Researcher: The target is a STAS/SEC14 domain-containing protein from Sphingomonadaceae.

Target sequence: MISVSYEEESGIVCTIASGLASVEEFEAYMPRAVELMQRSRARHGRSLHLVDAADNPVQARDTFDHITEVSSPAMEDEDRCAVIVHSTLARMQINRMGDSFVRRFFADREEARTWLLDEAQAEVGQ

Starting nanobody: DVQLVESGGGLVQPGGSLRLSCAASESISGMLVMAWYRQGPGEQRELVAVIFLTGKPFYADSVKGRFTISRDNAKNMVYLLMSNLRPEDTAVYYCNRNSRGPWGQGTQVTVSS

Backbone model:
């Protein structure tokens, strides 16, 4: 299962990934993710994306590879992605993907949100 | 690394049509999405259209209803049929599976009023 939402107060795009997602789920996910990432970028100068994969212990690499592929049309180098993952193996697998945007891993959702909001202000003038 | 070669660009009058082609060096049958991007003079590269492995398309609002993306997995080709072209569609067009490169040389589309 994969879903996306937008925190109106903060301008953070929130993805929840749980278990496996079908191609049809990614097809529904992509246009919403692209739209919301563009909205986040309009507010902050870069998109702020929180990916909660705490309940996705088995197929983390494949899931994140597909999220990246379908989100990539809206991604830019200045974007920031906070990934919530509890498994060290999953973190290592995702980290090997070699993306050009800034990505960091967290165990705690509040720490992830705080980091994203700090990054929104780190490069004033963007 | 997938090598991508764009072609089919050119000079066209407003209201005209062009068909862009993208030849991939590797099989695209395993690629969940393929996309067309464009970069106008002094602008950042922007998404134009996406095509899923299932054949389902997605379009940027600025081109919806005028452009058609398609893929031929057997020929390792991605296409962009552009109709009712406008001066603001003038750009170098790139195909890619994601926004991160490597990028091909692109193909220039110039819509001259």
């Amino acid at each position: 299962m994969i879903s996306v939402s937008y925190e109106e107060e903060s301008g953070i795009v929130c993805t929840i990934a749980s278990g496996l997602a079908s191609v049809e789920e990614f097809e529904a996910y992509m246009p919403r993710a692209v739209e919301l990432m563009q909205r986040s970028r309009a507010r902050h100068g870069r998109s702020l994306h929180l990916v909660d994969a705490a309940d996705n212990p088995v197929q983390a690499r494949d899931t994140f590879d597909h999220i990246t592929e379908v989100s990539s049309p809206a991604m830019e180098d200045e974007d920031r992605c906070a990934v919530i993952v509890h498994s060290t193996l999953a973190r290592m697998q995702i980290n090997r993907m070699g993306d050009s945007f800034v990505r960091r891993f967290f165990a705690d959702r509040e720490e992830a949100r705080t980091w994203l909001l700090d990054e929104a202000q780190a490069e004033v003038g963007q | 690394d997938v090598q991508l070669v764009e072609s089919g660009g050119g000079l066209v009058q407003p209201g005209g049509s062009l068909r862009l082609s993208c030849a991939a060096s590797e099989s695209i049958s395993g690629m969940l999405v393929m996309a067309w991007y464009r970069q106008g003079p002094g602008e950042q590269r922007e998404l134009v259209a996406v095509i899923f492995l299932t054949g389902k398309p997605f379009y940027a609002d600025s081109v919806k209803g005028r452009f058609t993306i398609s893929r031929d997995n057997a020929k390792n080709m991605v296409y962009l049929l552009m109709s009712n072209l406008r001066p603001e569609d003038t750009a170098v067009y790139y195909c890619n599976r994601n926004s991160r490169g490597p990028w091909g040389q692109g193909t220039q589309v110039t819509v001259s009023s």

Modeller: All structures and binding outcomes here are computed predictions, not measurements.

Researcher: With each chain numbered sequentially, what does changing the binder's arginine 97 to phenylalanine do to complex formation?

Modeller: Complex formation is predicted to be strongly disfavoured. Arg97, in CDR3, forms a salt bridge with target Glu69, which an uncharged ring cannot do. That loss may contribute, but the variant has no reliable placement on the target to confirm it. Arg97 stays.

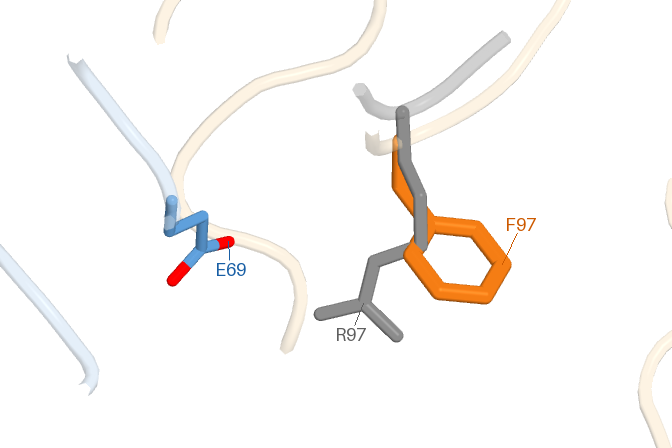
Binder arginine 97 to phenylalanine beside target Glu69, with the old side chain gray, the new one orange and target residues blue. Throughout, dashed lines are the polar contacts of just the one model drawn; the discussion ignores those that don't recur across predictions.

Researcher: Is a variant with phenylalanine 58 to aspartate, in CDR2, worse at binding than the best design so far?

Modeller: Yes, it is predicted to be far worse. Binder Phe58 rests on a hydrophobic patch formed by target Met30, Pro31 and Val34. The variant's pose is uncertain, but a small, charged carboxylate is probably a poor cover for that surface.

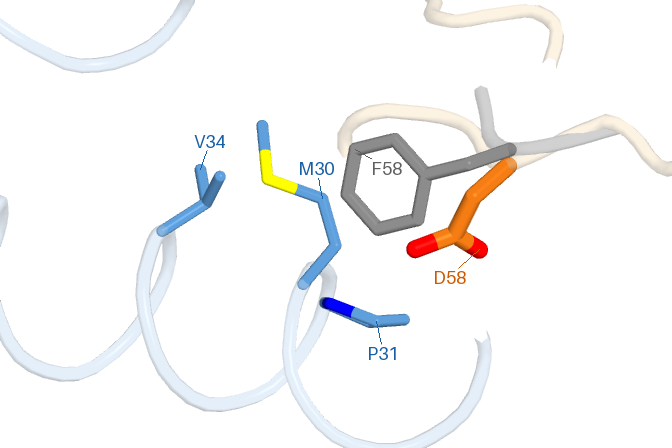
Binder phenylalanine 58 to aspartate, with target Met30, Pro31 and Val34.

Researcher: What is your verdict on phenylalanine 52 to arginine, in the same loop?

Modeller: Unfavourable; predicted binding falls sharply. Binder Phe52 nestles among target Phe26, Glu27, Met30 and Val70. Arginine could in principle pair with Glu27, yet no dependable complex emerges. The likely problem is putting a charge into a largely nonpolar site.

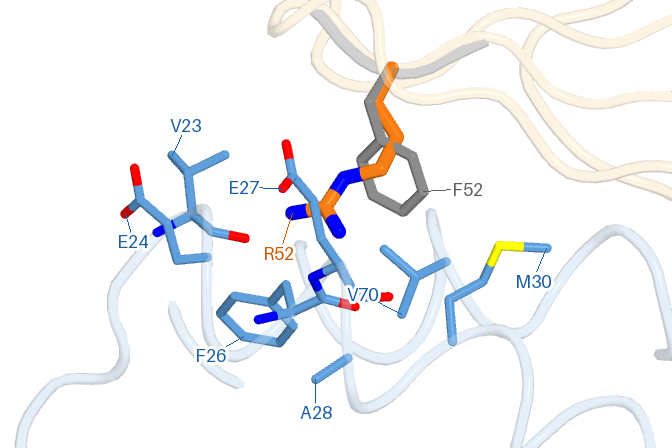
Binder phenylalanine 52 to arginine, laid onto the earlier pose near target Phe26, Glu27, Met30 and Val70.

Researcher: In what direction, if any, does arginine 100 to asparagine in CDR3 move binding?

Modeller: Predicted binding stays about where it is. Binder Arg100 makes a salt bridge with target Asp99, whereas asparagine finds no lasting partner. Neighbouring binder Ser99 gains hydrogen bonds to target Ser72, which may compensate. The replacement is not kept.

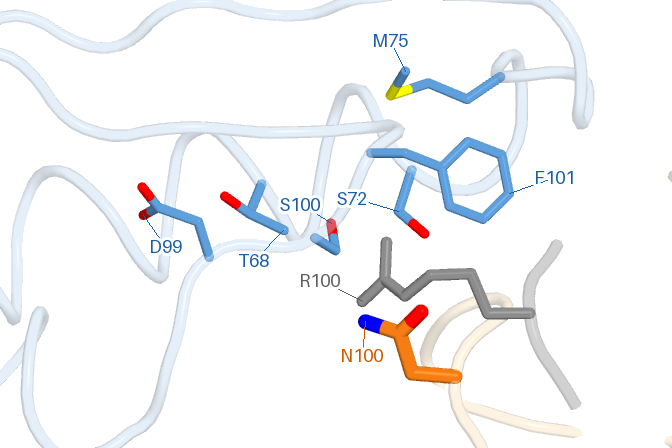
Binder arginine 100 to asparagine, with target residues including Ser72 and Asp99.

Researcher: Does the nanobody bind less well with lysine 56 to histidine?

Modeller: Yes, less well in the prediction. Lys56, in CDR2, lies against target Glu27, and the histidine variant cannot be placed with confidence. Histidine is shorter and mostly neutral, so it probably complements that acidic residue less well.

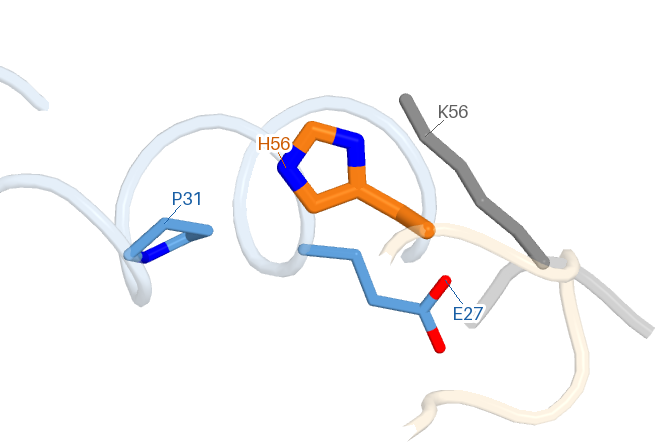
Binder lysine 56 to histidine, with target Glu27 and Pro31.

Researcher: How does lysine 56 to serine affect complex formation?

Modeller: It is predicted to be disfavoured. Again there is no trustworthy pose to inspect. Both replacements give up lysine's reach and positive charge, suggesting that these matter next to target Glu27.

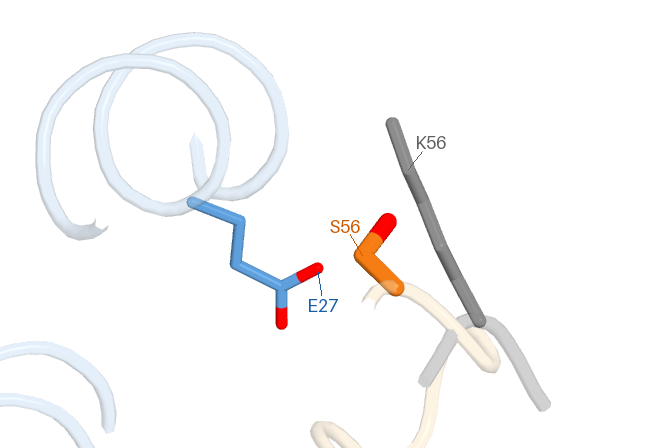
Binder lysine 56 to serine, with target Glu27.

Researcher: The next step pairs arginine 97 to leucine with asparagine 98 to tyrosine in CDR3. Is that worse than the best design so far?

Modeller: Yes, computed binding is far worse. Leucine cannot keep the salt bridge to target Glu69, and tyrosine adds bulk where binder Asn98 only grazes target Ser72. The variant's contacts are unresolved, and the blame cannot be assigned to either replacement alone.

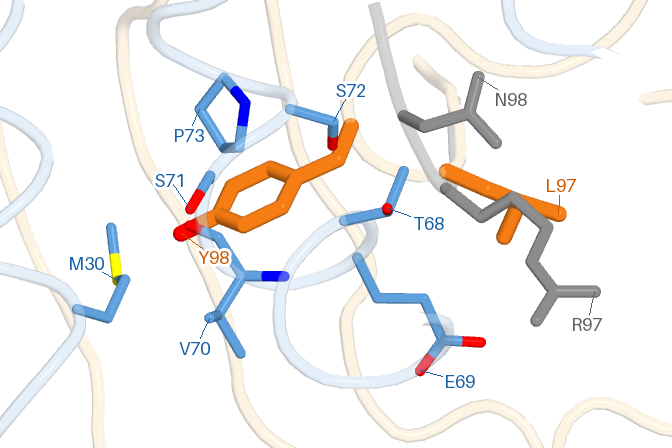
Binder arginine 97 to leucine and asparagine 98 to tyrosine, laid onto the earlier pose near target Glu69, Ser72 and Pro73.

Researcher: How do you judge the binder's serine 99 to valine?

Modeller: Neutral; predicted binding is roughly flat. Serine's hydrogen bond to the backbone of target Ser72 gives way to simple packing against that residue. Binder Tyr37 also loses target Pro73, and binder Arg100 loses target Asp99. The contacts do not explain why this costs so little. Serine stays.

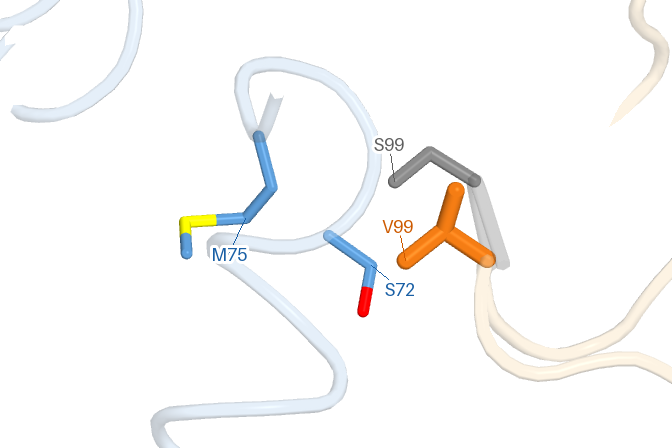
Binder serine 99 to valine, with target Ser72 and Met75.

Researcher: Which way, if any, does arginine 100 to serine move binding?

Modeller: It is expected to stay put. The binder's new serine only brushes target Gly98 and Asp99, with no salt bridge, and binder Phe58 loses target Met30. Together with the asparagine result, this suggests the bridge is dispensable in the starting design, which remains the best design so far.

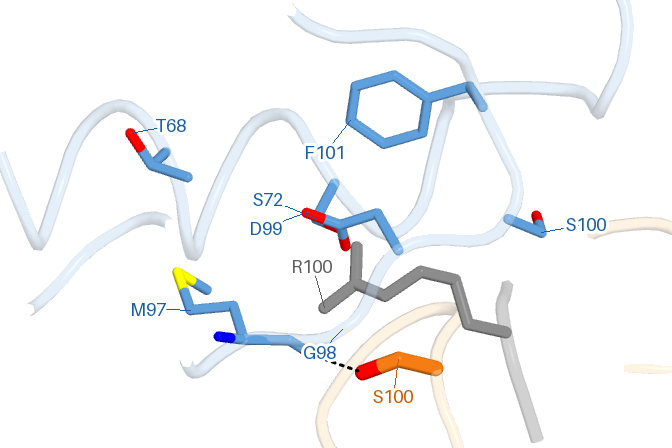
Binder arginine 100 to serine, with target residues including Gly98 and Asp99.

Researcher: Does a variant with glycine 101 to arginine, in CDR3, bind less well?

Modeller: No, it is predicted to bind far better, and the replacement is carried forward. Neither residue holds a steady target contact here, so direct contacts do not explain the gain. Elsewhere, binder Asn98 meets target Glu69, and the backbone of binder Ser99 hydrogen-bonds to target Ser72. Binder Val50 and Phe58 lose target Pro73 and Val34 respectively, and binder Arg100 loses its salt bridge. Replacing a flexible glycine may favour a more suitable loop shape.

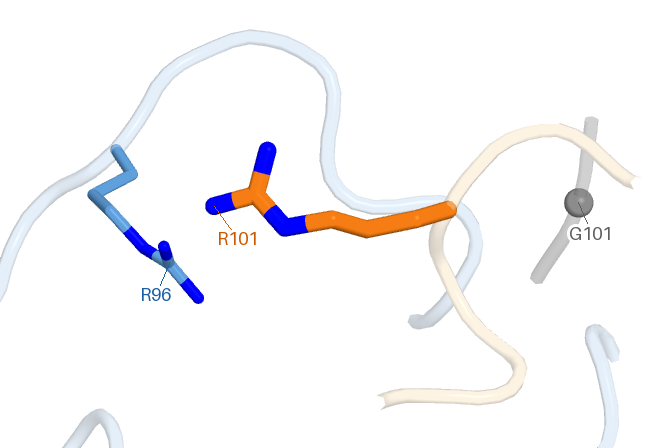
Binder glycine 101 to arginine, with target Arg96.

Researcher: On that design, what do you predict for valine 33 to tyrosine in CDR1?

Modeller: Complex formation is predicted to be favoured, making this the best design so far. Binder Val33 touches target Glu69; tyrosine hydrogen-bonds to that residue's backbone and reaches target Phe26 and Pro73. The larger side chain may fill the space better, though the whole pose also shifts. In the binder's framework, Tyr37 gains a hydrogen bond to the backbone of target Pro73 and Gln44 meets target Glu78, while binder Leu32, Leu47 and Val50 lose some packing.

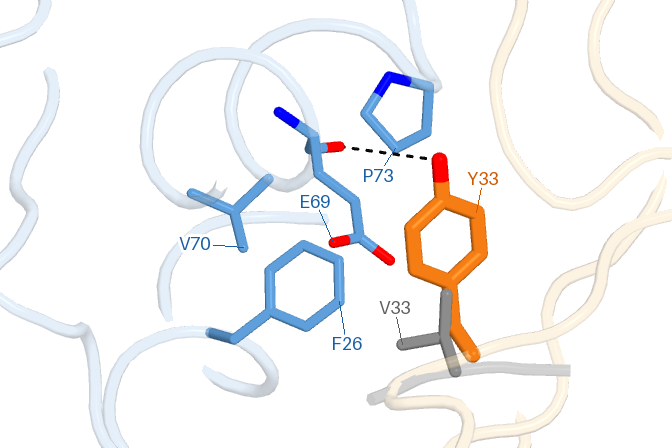
Binder valine 33 to tyrosine, with target Phe26, Glu69, Val70 and Pro73.

Researcher: Is binding worse with phenylalanine 52 to methionine?

Modeller: Yes, modelled binding is worse. Methionine touches the same target residues as the ring does in this pose: Phe26, Glu27 and Met30. Binder Val50 and Phe58 gain target Met30, while binder Thr54 loses target Val23. Since arginine also fares poorly here, I infer that the site prefers a rigid aromatic face. Phe52 stays.

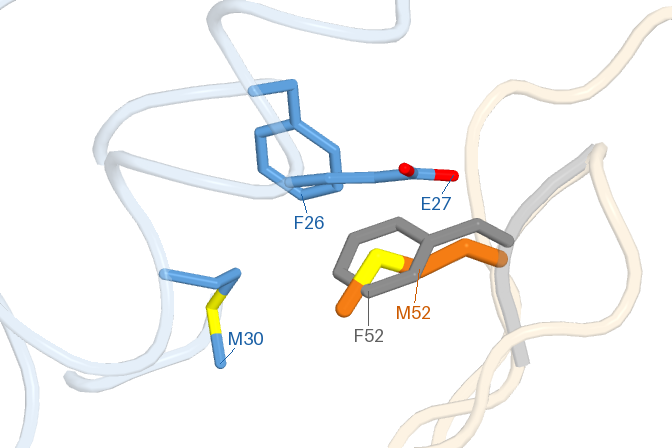
Binder phenylalanine 52 to methionine, with target Phe26, Glu27 and Met30.

Researcher: What verdict does the binder's serine 99 to aspartate get?

Modeller: Unfavourable; predicted binding goes down. In the best design so far, binder Ser99 uses its backbone to hydrogen-bond with target Ser100. Aspartate instead sits against target Glu69, where like charges may repel. The pose moves, and binder Tyr33 and Tyr37 lose their holds on target Pro73. New hydrogen bonds from binder Gln44 to target Gln38 and Arg41 apparently do not make up for this.

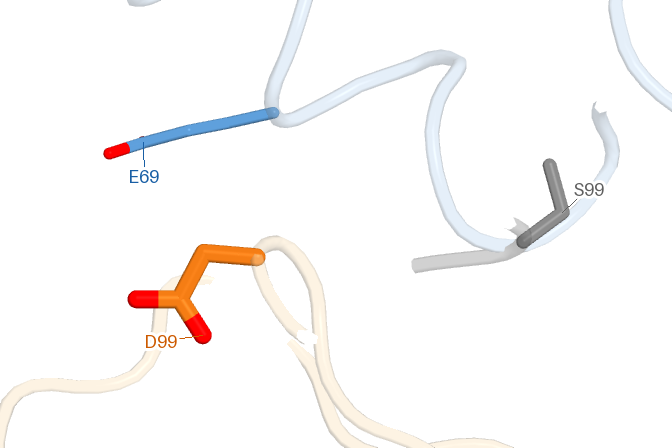
Binder serine 99 to aspartate near target Glu69, with the old binder laid onto the new pose.

Researcher: Does tyrosine 33 to leucine move binding either way?

Modeller: No, predicted binding is about level. Leucine keeps the packing with target Phe26 and Pro73 but lacks the hydrogen bond to target Glu69. That suggests hydrophobic reach matters more than the hydroxyl, although other changes, including a new salt bridge from binder Arg45 to target Asp77, may mask a loss. Tyr33 is retained.

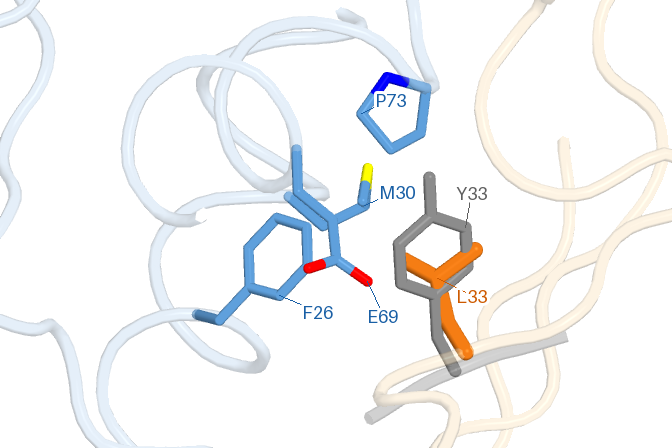
Binder tyrosine 33 to leucine, with target Phe26, Met30, Glu69 and Pro73.

Researcher: With arginine 97 to tryptophan and serine 99 to asparagine together, does the nanobody bind less well?

Modeller: No, it is predicted to bind better, and both are kept. Binder Trp97 gives up the salt bridge and only skims target Glu69. Binder Asn99 keeps a backbone hydrogen bond to target Ser100, bonds to the backbones of target Ser72 and Met75, and lies against target Ser72 and Phe101. Binder Arg100 adds a hydrogen bond to the backbone of target Met97.

A neutral amide suits exposed backbone groups, but neither replacement appears alone, so the credit belongs to the pair. The salt bridge at position 97 is evidently not essential in this setting, so its loss may not fully explain the earlier phenylalanine and leucine results.

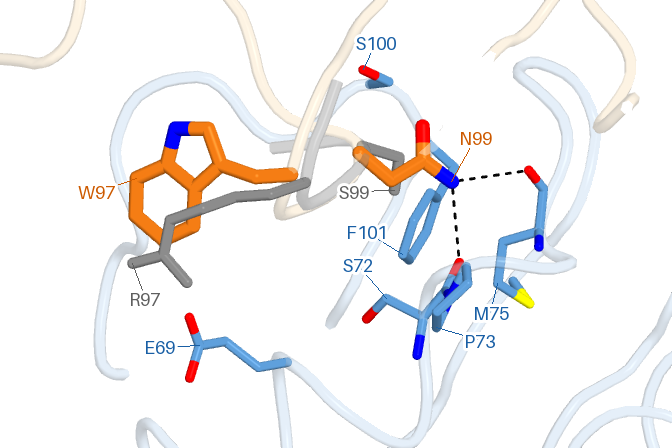
Binder arginine 97 to tryptophan and serine 99 to asparagine, with target residues including Glu69, Ser72, Met75 and Phe101.

Researcher: What happens to complex formation with valine 50 to leucine in CDR2 and arginine 100 to tyrosine in CDR3?

Modeller: It is predicted to be disfavoured, so neither is kept. Binder Val50 hardly reaches target Met30, whereas leucine contacts both Met30 and Pro73. Binder Arg100 engages the target loop from Arg96 to Asp99; tyrosine instead meets target Thr68, Asp99 and Arg103, hydrogen-bonding to the last. Meanwhile, binder Arg101 loses the hold it now has on target Gly98, and binder Trp103 loses its hydrogen bond to target Ser100. Disturbing this network may outweigh the added packing, though the two replacements cannot be separated.

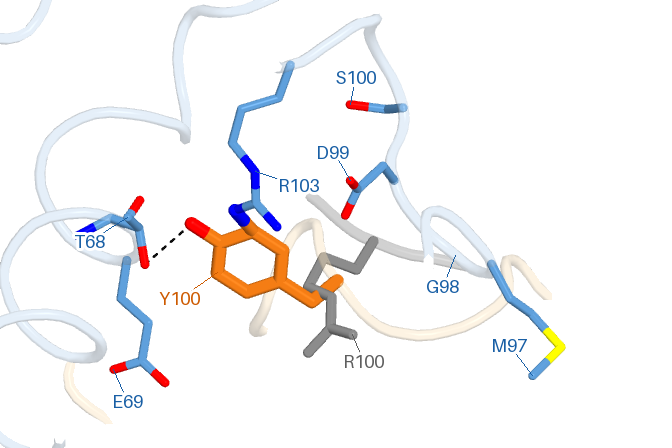
Binder arginine 100 to tyrosine, with target residues including Thr68, Gly98, Asp99 and Arg103.

Researcher: Which design comes out best overall?

Modeller: The one carrying valine 33 to tyrosine, arginine 97 to tryptophan, serine 99 to asparagine and glycine 101 to arginine. It is predicted to bind far better than the start, with a confidently modelled interface.

Final sequence: DVQLVESGGGLVQPGGSLRLSCAASESISGMLYMAWYRQGPGEQRELVAVIFLTGKPFYADSVKGRFTISRDNAKNMVYLLMSNLRPEDTAVYYCNWNNRRPWGQGTQVTVSS

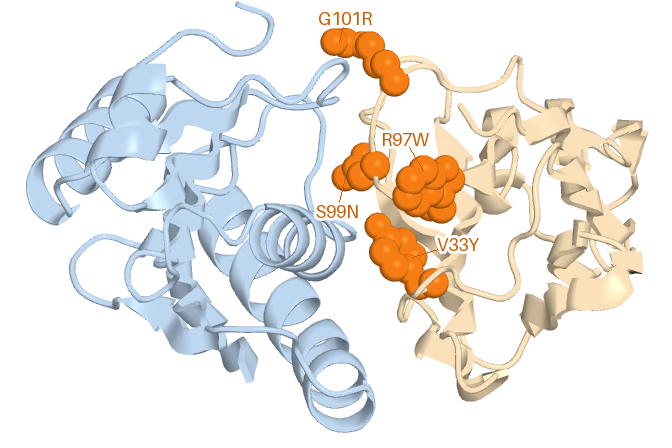
The final complex, with the target pale blue, the binder pale orange and side chains that differ from the start as orange spheres.

Researcher: So what does this target want from a binder?

Modeller: The predictions favour hydrophobic cover for its helices: binder Phe52 over target Phe26 and Met30, binder Phe58 over target Pro31 and Val34, and tyrosine or leucine at binder position 33 reaching target Phe26 and Pro73. Alongside, target Glu27 takes a hydrogen bond from binder Thr54 and a salt bridge from binder Lys56.

In CDR3, they favour hydrogen bonding to the target's backbone, with binder Asn99 at target Ser72 and Met75, and binder Arg100 and Arg101 along the target loop around Gly98. Tryptophan at binder position 97 is supported only together with Asn99 in the improved design.

They argue against charged replacements for the CDR2 phenylalanines, methionine at 52, shorter neutral residues at 56 and aspartate at 99. They also favour judging each replacement in context, because new contacts at one position can come with losses elsewhere.